# Editing a nanobody against Arabidopsis ATR3

The target is NADPH-dependent diflavin oxidoreductase 1 (ATR3) from Arabidopsis thaliana, possibly just one domain of it: KPDCFLKMTRNEVLTKAESTKDVRHFEFQFVSSTIEYEVGDVVELLPSQNSSVVDAFIERCGLDPESFITVGPRETENSSFSEEMITQIPIKLKTFVELTMDVTSASPRRYFFEIMSFYATAEHEKERLQYFASPEGRDDLYNYNQKERRSILEVLEDFPSVQIPFDWLVQLVPPLKPRAFSISSSPLAHPAAVHLTVSIVSWITPYKRTRKGLCSSWLASLAPEQEVNIPVWFHKGSLPAPSQSLP

The starting binder is a 122-residue nanobody: QVQLQESGGGLVQPGGSLRLSCAASGFTFEDYAMHWVRQAPGEGREWVSDISYSGGSTYYADSVKGRFTIARDNVKNTLYLLMDSLKSDDTAVYYCAKEGDYWDESYGFDYWGQGTQVTVSS

A model of the two together, with the target as the first chain:
């Protein structure tokens, strides 16, 4: 499914220690197969989520990380599609969450709060969730959730009486997406290598919480001697582009 | 498909003012927070400001606080940026952007307008 795998061979801090910014030079080599690219093309890398956060999410939701699940495509609850999709190769629940559900960085949408309200057993929690889902509460929801960059886990911890079935969580938790970076190397100068210049994403919220971008901070934490194979996808040229972030 | 079209940029002297507009279509505008982002020549994109769904809350980068005002008109599906006391450092292409679920390097397709150029020079 990915185009290929890369492994990191260099992680160099470019900014001075006094700087408020953290910019890194990363070098990668292809693991087994190579992809032709040009300077300025884009590579997407699938980040690894912190295992302890994934574990905390699974525990908070009352799920068994070692249980096996089968996942098939769903269109709607009213769509008729074959139960045969459920018979695909089973996967551990923890592995599915780690690879497909963004429990560490993405903020839940308003509909998530509405569904939470149906599963809240504490009355004050239900009332607050209903308020957040209402037109009157929309700006307060923005300030609480999106502007503070709250994750799914953080929201669930603020509403401890809520227990959402896993089927709903799969539908509502934003998918873990690859992150895109412009390639700074030339394959003529650096055959079989990919270089990136990456600003480590960091944000201080209105309530003074420090947030870090999932992929950039994960890349910064990797050591070149580690044998981590990173799944990647290559795309042509300067896109205006799904790869760009907003603070 | 989401469409965002910025307008109102131009050449202005330091200390001057401009009002940017962003016409939005292809989505239910009032259901999303909206952002202004800018990009100076040869630099990365810099977040400037955002506004909540109904406009009750606004936020600004430190570099523009007190000088810029973000506003929205949910009847006209239009986002605004009123820029006062402009400085040469404000020279950039300004983009209107629709809220997404992800705030780092990952976005959905075509969440940005084409931009409008603001040039502040003496």
């Amino acid at each position: 499914k990915p185009d290929c795998f890369l492994k990191m061979t260099r992680n160099e801090v470019l900014t001075k220690a006094e700087s408020t910014k953290d910019v890194r030079h990363f070098e990668f080599q292809f693991v087994s197969s190579t992809i032709e690219y040009e300077v300025g093309d884009v590579v997407e890398l699938l980040p690894s989520q912190n295992s302890s956060v994934v574990d905390a999410f699974i525990e908070r939701c009352g799920l068994d990380p070692e249980s096996f699940i089968t996942v098939g495509p769903r269109e709607t609850e009213n769509s008729s599609f074959s139960e045969e999709m459920i018979t695909q190769i089973p996967i551990k629940l923890k592995t599915f969450v780690e690879l497909t559900m963004d429990v560490t960085s993405a903020s839940p949408r308003r509909y998530f709060f509405e569904i939470m309200s149906f599963y809240a057993t504490a009355e004050h929690e239900k009332e607050r969730l209903q308020y957040f889902a209402s037109p009157e509460g929309r700006d307060d929801l923005y300030n609480y959730n999106q502007k503070e960059r709250r994750s799914i886990l953080e929201v669930l911890e603020d509403f401890p009486s809520v227990q959402i079935p896993f089927d709903w969580l799969v539908q509502l938790v934003p998918p873990l997406k690859p992150r895109a970076f412009s390639i700074s190397s030339s394959p003529l100068a650096h055959p079989a290598a990919v270089h990136l210049t990456v600003s480590i994403v960091s944000w201080i919220t209105p309530y003074k919480r420090t947030r870090k971008g999932l992929c950039s901070s994960w890349l910064a934490s990797l050591a070149p001697e580690q044998e981590v194979n990173i799944p990647v996808w290559f795309h042509k040229g300067s896109l205006p582009a799904p790869s760009q972030s907003l603070p | 498909q989401v469409q965002l079209q910025e307008s109102g940029g131009g050449l202005v002297q330091p200390g001057g003012s401009l009002r940017l507009s962003c016409a939005a279509s292809g989505f239910t505008f009032e259901d999303y927070a909206m952002h202004w982002v800018r990009q100076a020549p040869g630099e990365g994109r810099e977040w400037v400001s955002d506004i909540s769904y109904s406009g009750g809350s606004t936020y600004y980068a430190d570099s523009v606080k007190g000088r810029f005002t973000i506003a929205r008109d949910n009847v006209k599906n239009t986002l605004y940026l009123l820029m006062d006391s402009l400085k040469s450092d404000d020279t950039a292409v300004y983009y209107c952007a629709k809220e997404g679920d992800y705030w780092d390097e990952s976005y959905g397709f075509d969440y940005w307008g084409q931009g409008t150029q603001v040039t502040v020079s003496s």

Numbering runs sequentially along each chain, without an antibody numbering scheme. All structures and outcomes here are computed predictions that have not been verified by measurement.

The site has two main parts. The binder's CDR2 loop lies against a helical stretch of the target, from Arg138 to Lys147. Its CDR3 loop reaches a neighbouring surface around target Ser107, Pro174 and Trp203, bordered by the positive side chains of target Arg109, Arg149 and Arg179.

Each candidate is built on the best design so far, called the template, and compared with it. Edits are always in the binder.

## Tyr107 to Asp, Gly108 to Ala, Tyr111 to Ile

Together, these three CDR3 edits are predicted to leave binding about unchanged. Position 107 gives up its packing against target Gln244, while the new methyl group at 108 meets target Leu246, so loss and gain may cancel. Position 111 has no lasting contact in either form. The starting design remains the template.

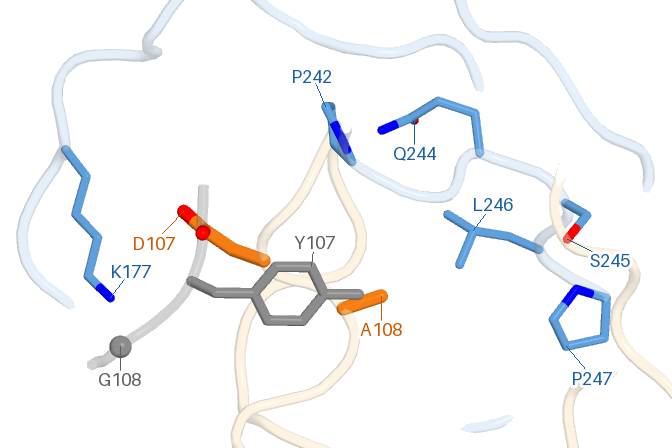
Tyr107 to Asp and Gly108 to Ala near target Lys177, Gln244 and Leu246, with old side chains gray, new ones orange and target residues blue. Each close-up shows one of several predicted models, with close polar atoms joined by dashes; the text counts only contacts that most of the models share.

## Tyr111 to Ser

For Tyr111 to Ser, the model expects binding to hold. Neither the ring nor the small hydroxyl side chain engages the target steadily, which probably explains the tolerance. The edit is not kept.

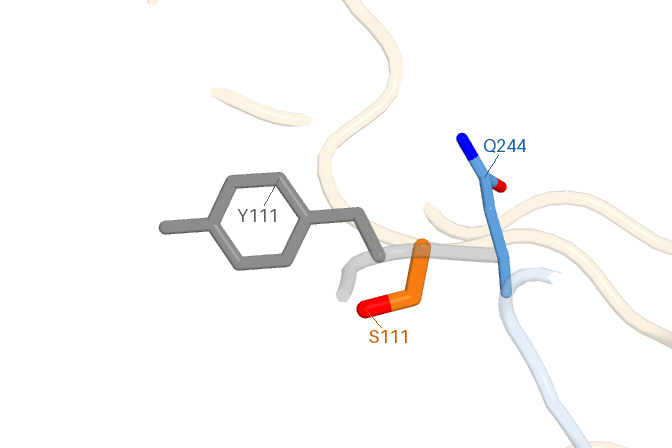
Tyr111 to Ser, shown with target Gln244.

## Ser57 to Arg, Tyr107 to Ser

Predicted binding after this pair remains comparable, and the template stays. Arg57 trades serine's hydrogen bond to target Asn143 for a salt bridge with target Asp140 and packing against Asp139. Shrinking binder residue 107 removes its contact with target Gln244.

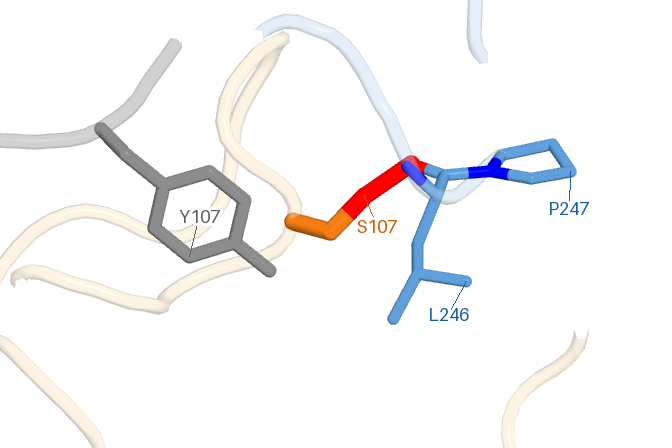
Tyr107 to Ser near target Leu246 and Pro247, with the old binder laid onto the new pose.

## Glu99 to Tyr, Tyr111 to Ser

This candidate is predicted to be a slightly stronger binder. Glu99 in CDR3 only grazes target Tyr142 and Gln146, whereas tyrosine rests against Gln146 and hydrogen bonds to its backbone and to target Arg149. Since Ser111 alone makes little difference, Tyr99 is the likelier contributor. Both edits enter the template.

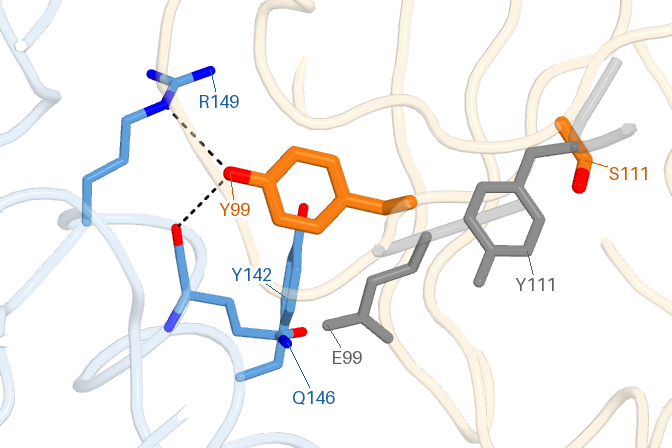
Glu99 to Tyr and Tyr111 to Ser, shown with target Tyr142, Gln146 and Arg149.

## Ser54 to Tyr, Tyr99 to Glu, Ser106 to Pro, Tyr107 to Ser

With these four edits, the modelled complex is slightly tighter. Tyr54 in CDR2 keeps the backbone hydrogen bond to target Asp139 and adds contacts with target Pro135 and Arg138. The restored Glu99 hydrogen bonds to target Gln146.

Pro106 hardly meets the target, though proline may stiffen CDR3. Position 107 loses its contacts with target Val201, Trp203, Gln244 and Leu246. No single edit can be credited, and all four carry forward.

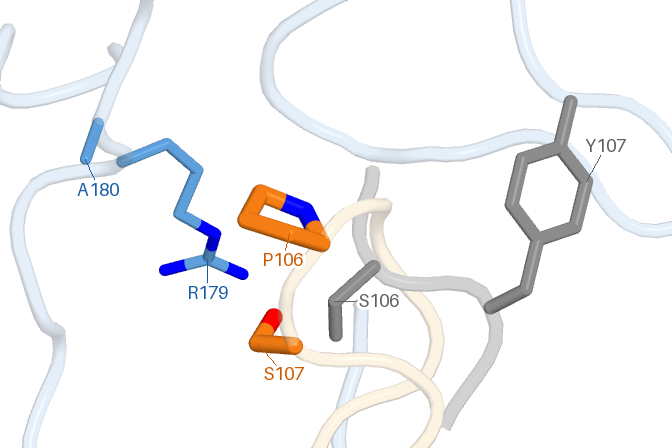
Tyr107 to Ser and Ser106 to Pro near target Arg179 and Ala180, with the old binder laid onto the new pose.

## Tyr54 to Ser, Asp101 to Asn, Glu105 to Ser, Ser107 to Tyr

Per the model, these edits move binding neither up nor down. The binder loses the ring at 54 and the salt bridge from CDR3 position 101 to target Arg109. In exchange, Asn101 adds a hydrogen bond to the backbone of target Ser107, Ser105 bonds to target Ser245, and Tyr107 lies against target Pro247. The changes may offset one another, and none is kept.

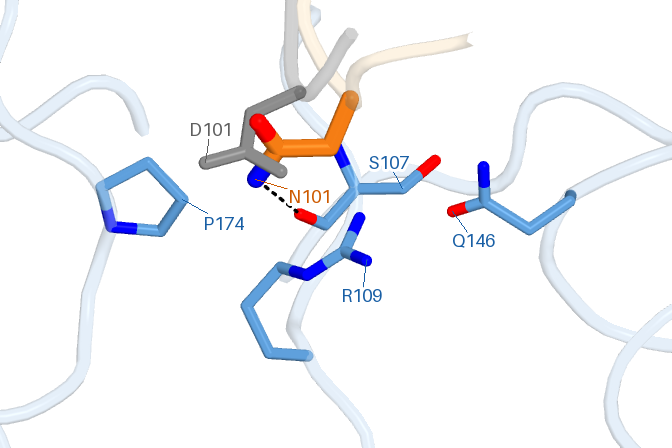
Asp101 to Asn beside target Ser107 and Arg109.

## Ser57 to Arg

On its own, Ser57 to Arg is predicted to leave binding much the same. Arginine again pairs with target Asp140 at the expense of the hydrogen bond to target Asn143. A new salt bridge may bring little when it replaces another polar interaction. The template is unchanged.

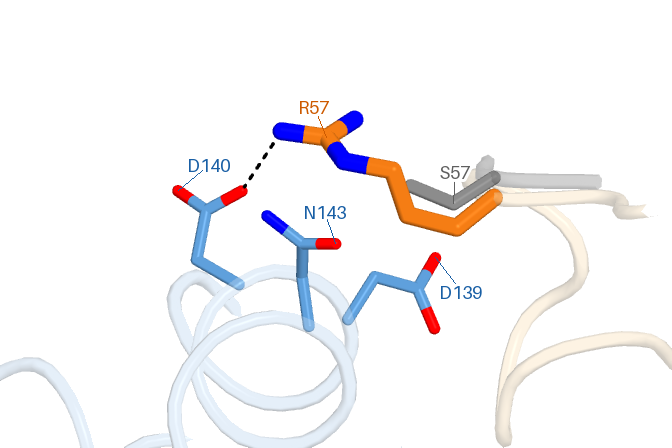
Ser57 to Arg beside target Asp139, Asp140 and Asn143.

## Asp50 to Glu

For Asp50 to Glu, the model expects binding to fall. Both acids link CDR2 to target Tyr142 and Lys147, but glutamate is one methylene longer. Fitting it in may shift this template, since contacts with target Pro135, Pro206 and Ala106 disappear elsewhere. Asp50 stays.

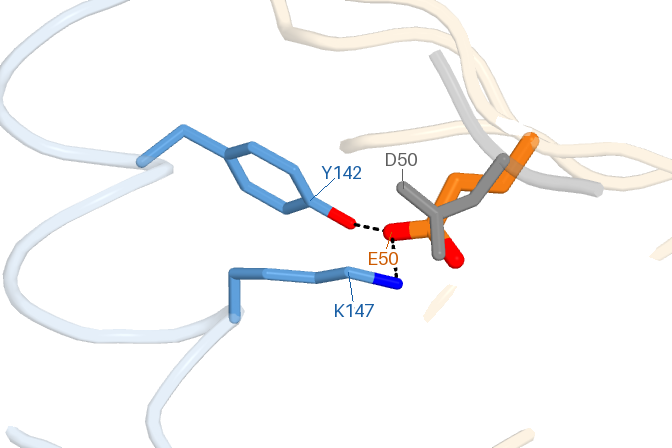
Asp50 to Glu beside target Tyr142 and Lys147.

## Tyr54 to Ser, Glu105 to Tyr

Computed binding after these two edits remains comparable. Position 54 lets go of target Pro135 and Arg138, while position 105 leaves target Val201 to lie against Arg179, Pro242 and Gln244. One ring may compensate for the other, and neither edit is adopted.

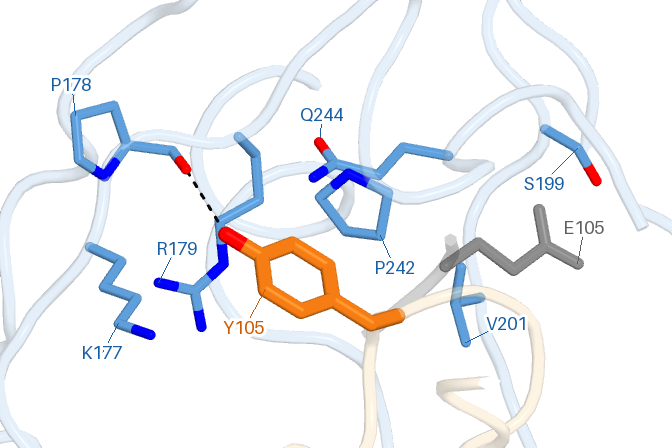
Glu105 to Tyr among target Pro178, Arg179, Val201, Pro242 and Gln244.

## Ser57 to Arg, Glu105 to Ser, Ser107 to Tyr

This candidate is a slightly weaker binder in the model and is set aside. Arg57 pairs with target Asp140, and the backbone of Tyr107 bonds to target Arg149. However, Ser105 only brushes target Val201, and packing against target Pro135 and Pro206 is lost elsewhere, which may outweigh those gains.

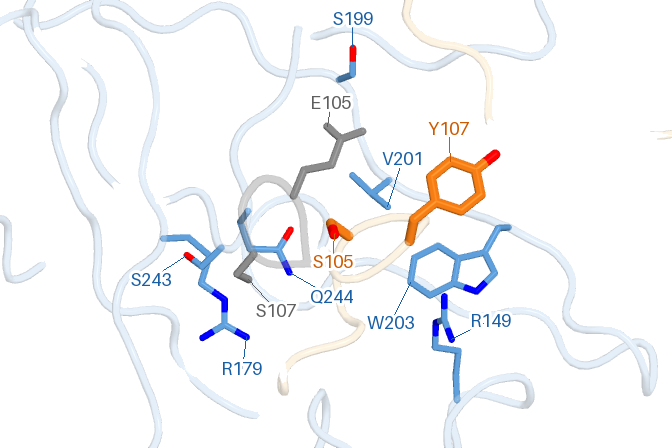
Glu105 to Ser and Ser107 to Tyr near target Arg149, Val201 and Trp203.

## Ser57 to Arg, Asp101 to Asn, Ser107 to Tyr

The complex with these three edits is predicted to be tighter than with the template. Arg57 reaches target Asp140, while Tyr107 makes only glancing contact with target Arg149. Asn101 loses the salt bridge to target Arg109 but still lies against it, and adds packing and a hydrogen bond to the backbone of target Ser107.

Unlike aspartate, asparagine has a side chain that can donate a hydrogen bond, which plausibly suits this stretch of backbone. Its effect is not isolated, however, and all three edits join the template.

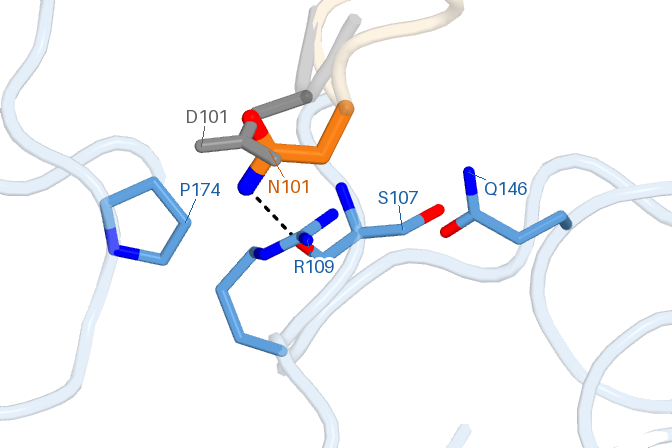
Asp101 to Asn among target Ser107, Arg109, Gln146 and Pro174.

## Tyr54 to Ser

Per the model, Tyr54 to Ser probably moves binding downward. Serine keeps the backbone bond to target Asp139 and adds one from its hydroxyl, but it cannot cover target Pro135 and Arg138 as the ring does. That packing may matter in this template, which keeps Tyr54.

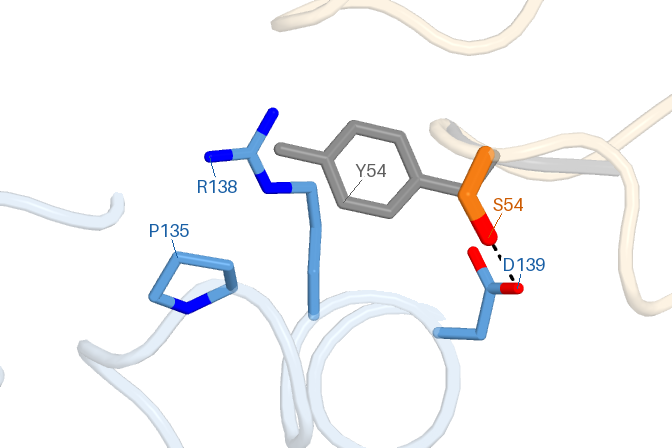
Tyr54 to Ser beside target Pro135, Arg138 and Asp139.

## Asp50 to Glu

On the current template, Asp50 to Glu is predicted to leave binding about unchanged. The links to target Tyr142 and Lys147 persist, while the binder's framework gains contacts with target Pro242 and Leu246 and CDR3 loses some of its own. The cost of the longer acid seems to depend on the surrounding sequence. It is not carried forward.

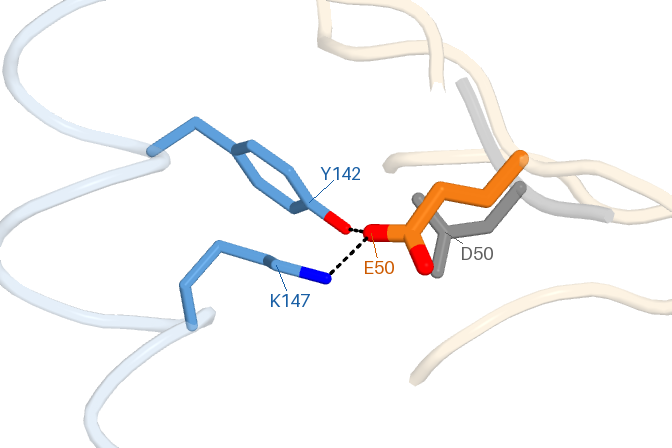
Asp50 to Glu, shown with target Tyr142 and Lys147.

## Asp50 to Glu, Glu105 to Thr

For this pair, the model expects binding to fall sharply, so the template stands. Glu50 keeps aspartate's partners, and residue 105 only skims target Val201 and Trp203 in either form. Elsewhere, binder residues 99 to 101 lose hydrogen bonds to target Gln146 and Ser107.

Because Glu50 alone is tolerated here, suspicion falls on Thr105 or the combination. Its direct contacts do not explain the drop, though altered loop shape or lost negative charge might.

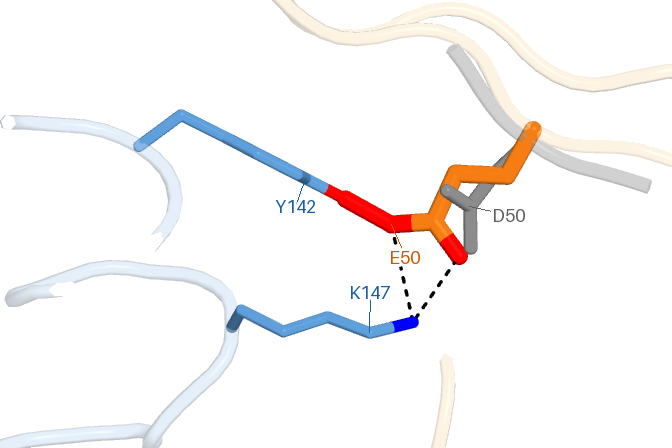
Asp50 to Glu near target Tyr142 and Lys147.

## Tyr54 to Ser, Asn101 to Asp, Glu105 to Ser

Predicted binding deteriorates greatly after these edits, and none is kept. Asp101 recovers the salt bridge with target Arg109 but loses asparagine's extra hold on target Ser107. Ser54 gives up packing against target Pro135 and Arg138, Ser105 makes little contact, and CDR3 loses hydrogen bonds to target Gln146. The blame cannot be assigned to one edit.

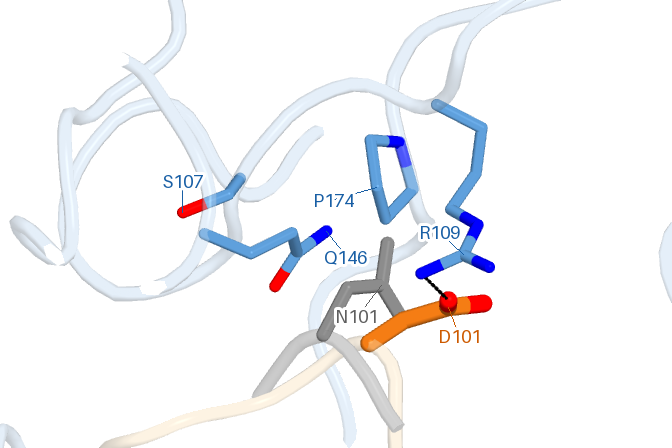
Asn101 to Asp beside target Ser107, Arg109 and Gln146.

## Asp50 to Glu, Tyr54 to Ser, Gly108 to Asp

This candidate is expected to be a slightly stronger binder. Glu50 holds target Tyr142 and Lys147, Ser54 retains only the backbone bond to target Asp139, and Asp108 has no stable partner, so the edited residues' contacts do not explain the gain.

It may be indirect, as binder Tyr53 now packs against target Leu141 and Gln146, and binder Glu99 pairs with target Arg149. All three edits enter the template.

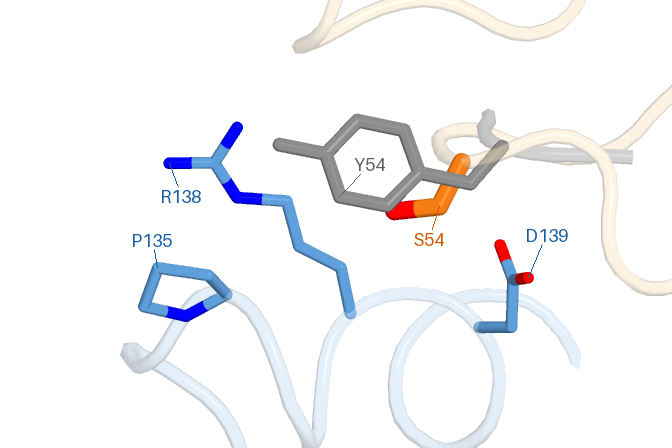
Tyr54 to Ser near target Pro135, Arg138 and Asp139.

## Asp31 to Thr, Arg57 to His, Gly100 to Tyr

With these edits, the modelled complex is far less tight. Thr31 in CDR1 loses aspartate's salt bridges to target Arg110 and Arg138. His57 hydrogen bonds to target Asn143 but no longer pairs with Asp140, and Tyr100 merely keeps glycine's backbone bond to target Gln146. The lost charge pairs are a plausible cause, though the edits are not separated. The template stays.

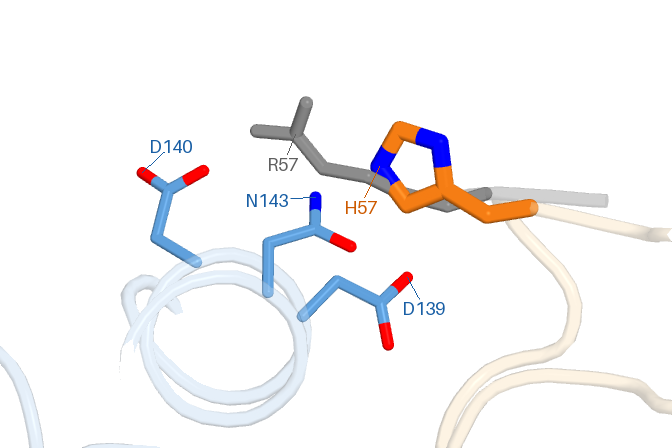
Arg57 to His beside target Asp139, Asp140 and Asn143.

## Glu50 to Asp, Asn101 to Asp, Glu105 to Ser

Per the model, these edits move binding downward, and they are dropped. Position 50 keeps its partners and Ser105 rests against target Val201. Asp101 again exchanges contacts with target Ser107 for the salt bridge to target Arg109, while binder Tyr53 withdraws from target Leu141 and Gln146. Either change could contribute.

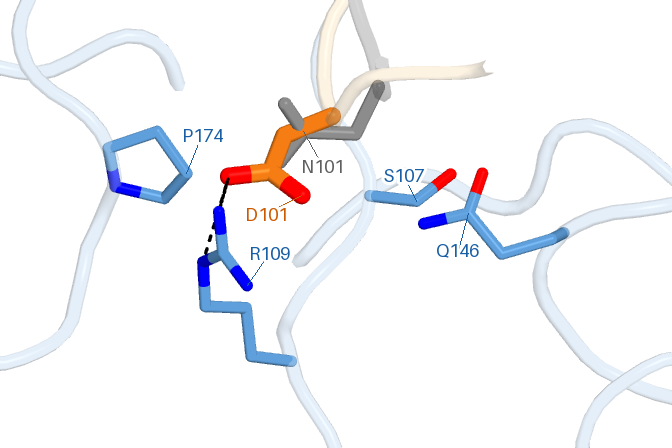
Asn101 to Asp near target Ser107 and Arg109.

## Glu50 to Asp, Lys98 to Arg

These two conservative edits are predicted to weaken binding slightly. Asp50 still bonds to target Tyr142 and Lys147, and residue 98, at the base of CDR3, has no lasting target contact in either form. The cost may be indirect, since binder Tyr53 loses target Gln146 and binder Glu99 loses its salt bridge to target Arg149. Neither edit is kept.

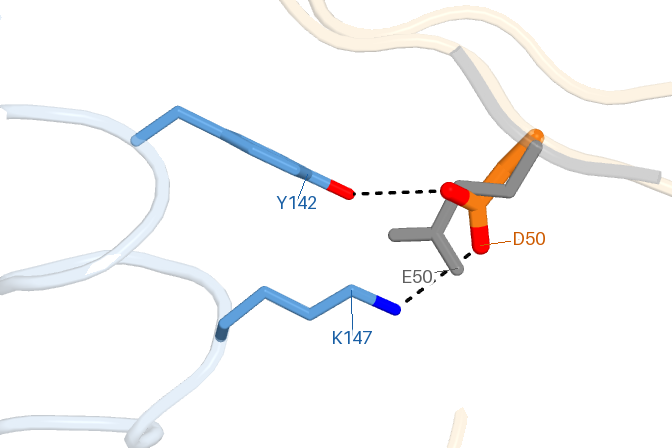
Glu50 to Asp beside target Tyr142 and Lys147.

## What the predictions favor

The best design overall is: QVQLQESGGGLVQPGGSLRLSCAASGFTFEDYAMHWVRQAPGEGREWVSEISYSGGRTYYADSVKGRFTIARDNVKNTLYLLMDSLKSDDTAVYYCAKEGNYWDEPYDFDSWGQGTQVTVSS

It differs from the start by Asp50 to Glu, Ser57 to Arg, Asp101 to Asn, Ser106 to Pro, Gly108 to Asp and Tyr111 to Ser. Its predicted binding is far better than the starting design's, and its interface is modelled with confidence.

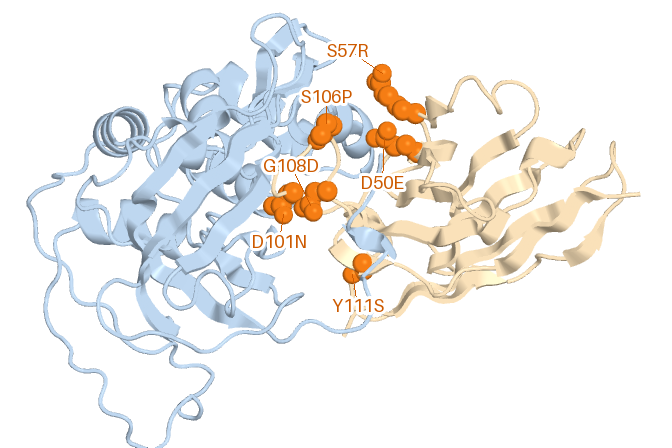
The whole final complex, with the target pale blue, the binder pale orange and side chains that differ from the start as orange spheres.

Along the target's helical stretch, the predictions favor matched charges: an acid at binder position 31 for target Arg110 and Arg138, an acid at 50 for target Lys147, and arginine at 57 for target Asp140, although that arginine brings no gain alone. The CDR2 backbone grips target Asp139, and aromatic Tyr53 covers target Leu141 and Tyr142. The better acid at 50, and the value of a ring at 54, depend on the accompanying edits.

In CDR3, the favored designs place a neutral amide at 101 against target Ser107. Binder Tyr102 and Trp103 supply aromatic packing around target Pro174 and Trp203, while binder Glu99 and Asp104 pair with target Arg149 and Arg179. Positions 53 and 102 to 104 are never edited, so their importance is inferred from contacts alone. Binder positions 107 and 111 appear more tolerant.

The predictions argue against removing the charges at 31 and 57 while enlarging Gly100, and against combinations that restore Asp101. They also advise caution with serine or threonine at 105: Glu105 makes little contact, yet no candidate carrying either replacement improves on its template.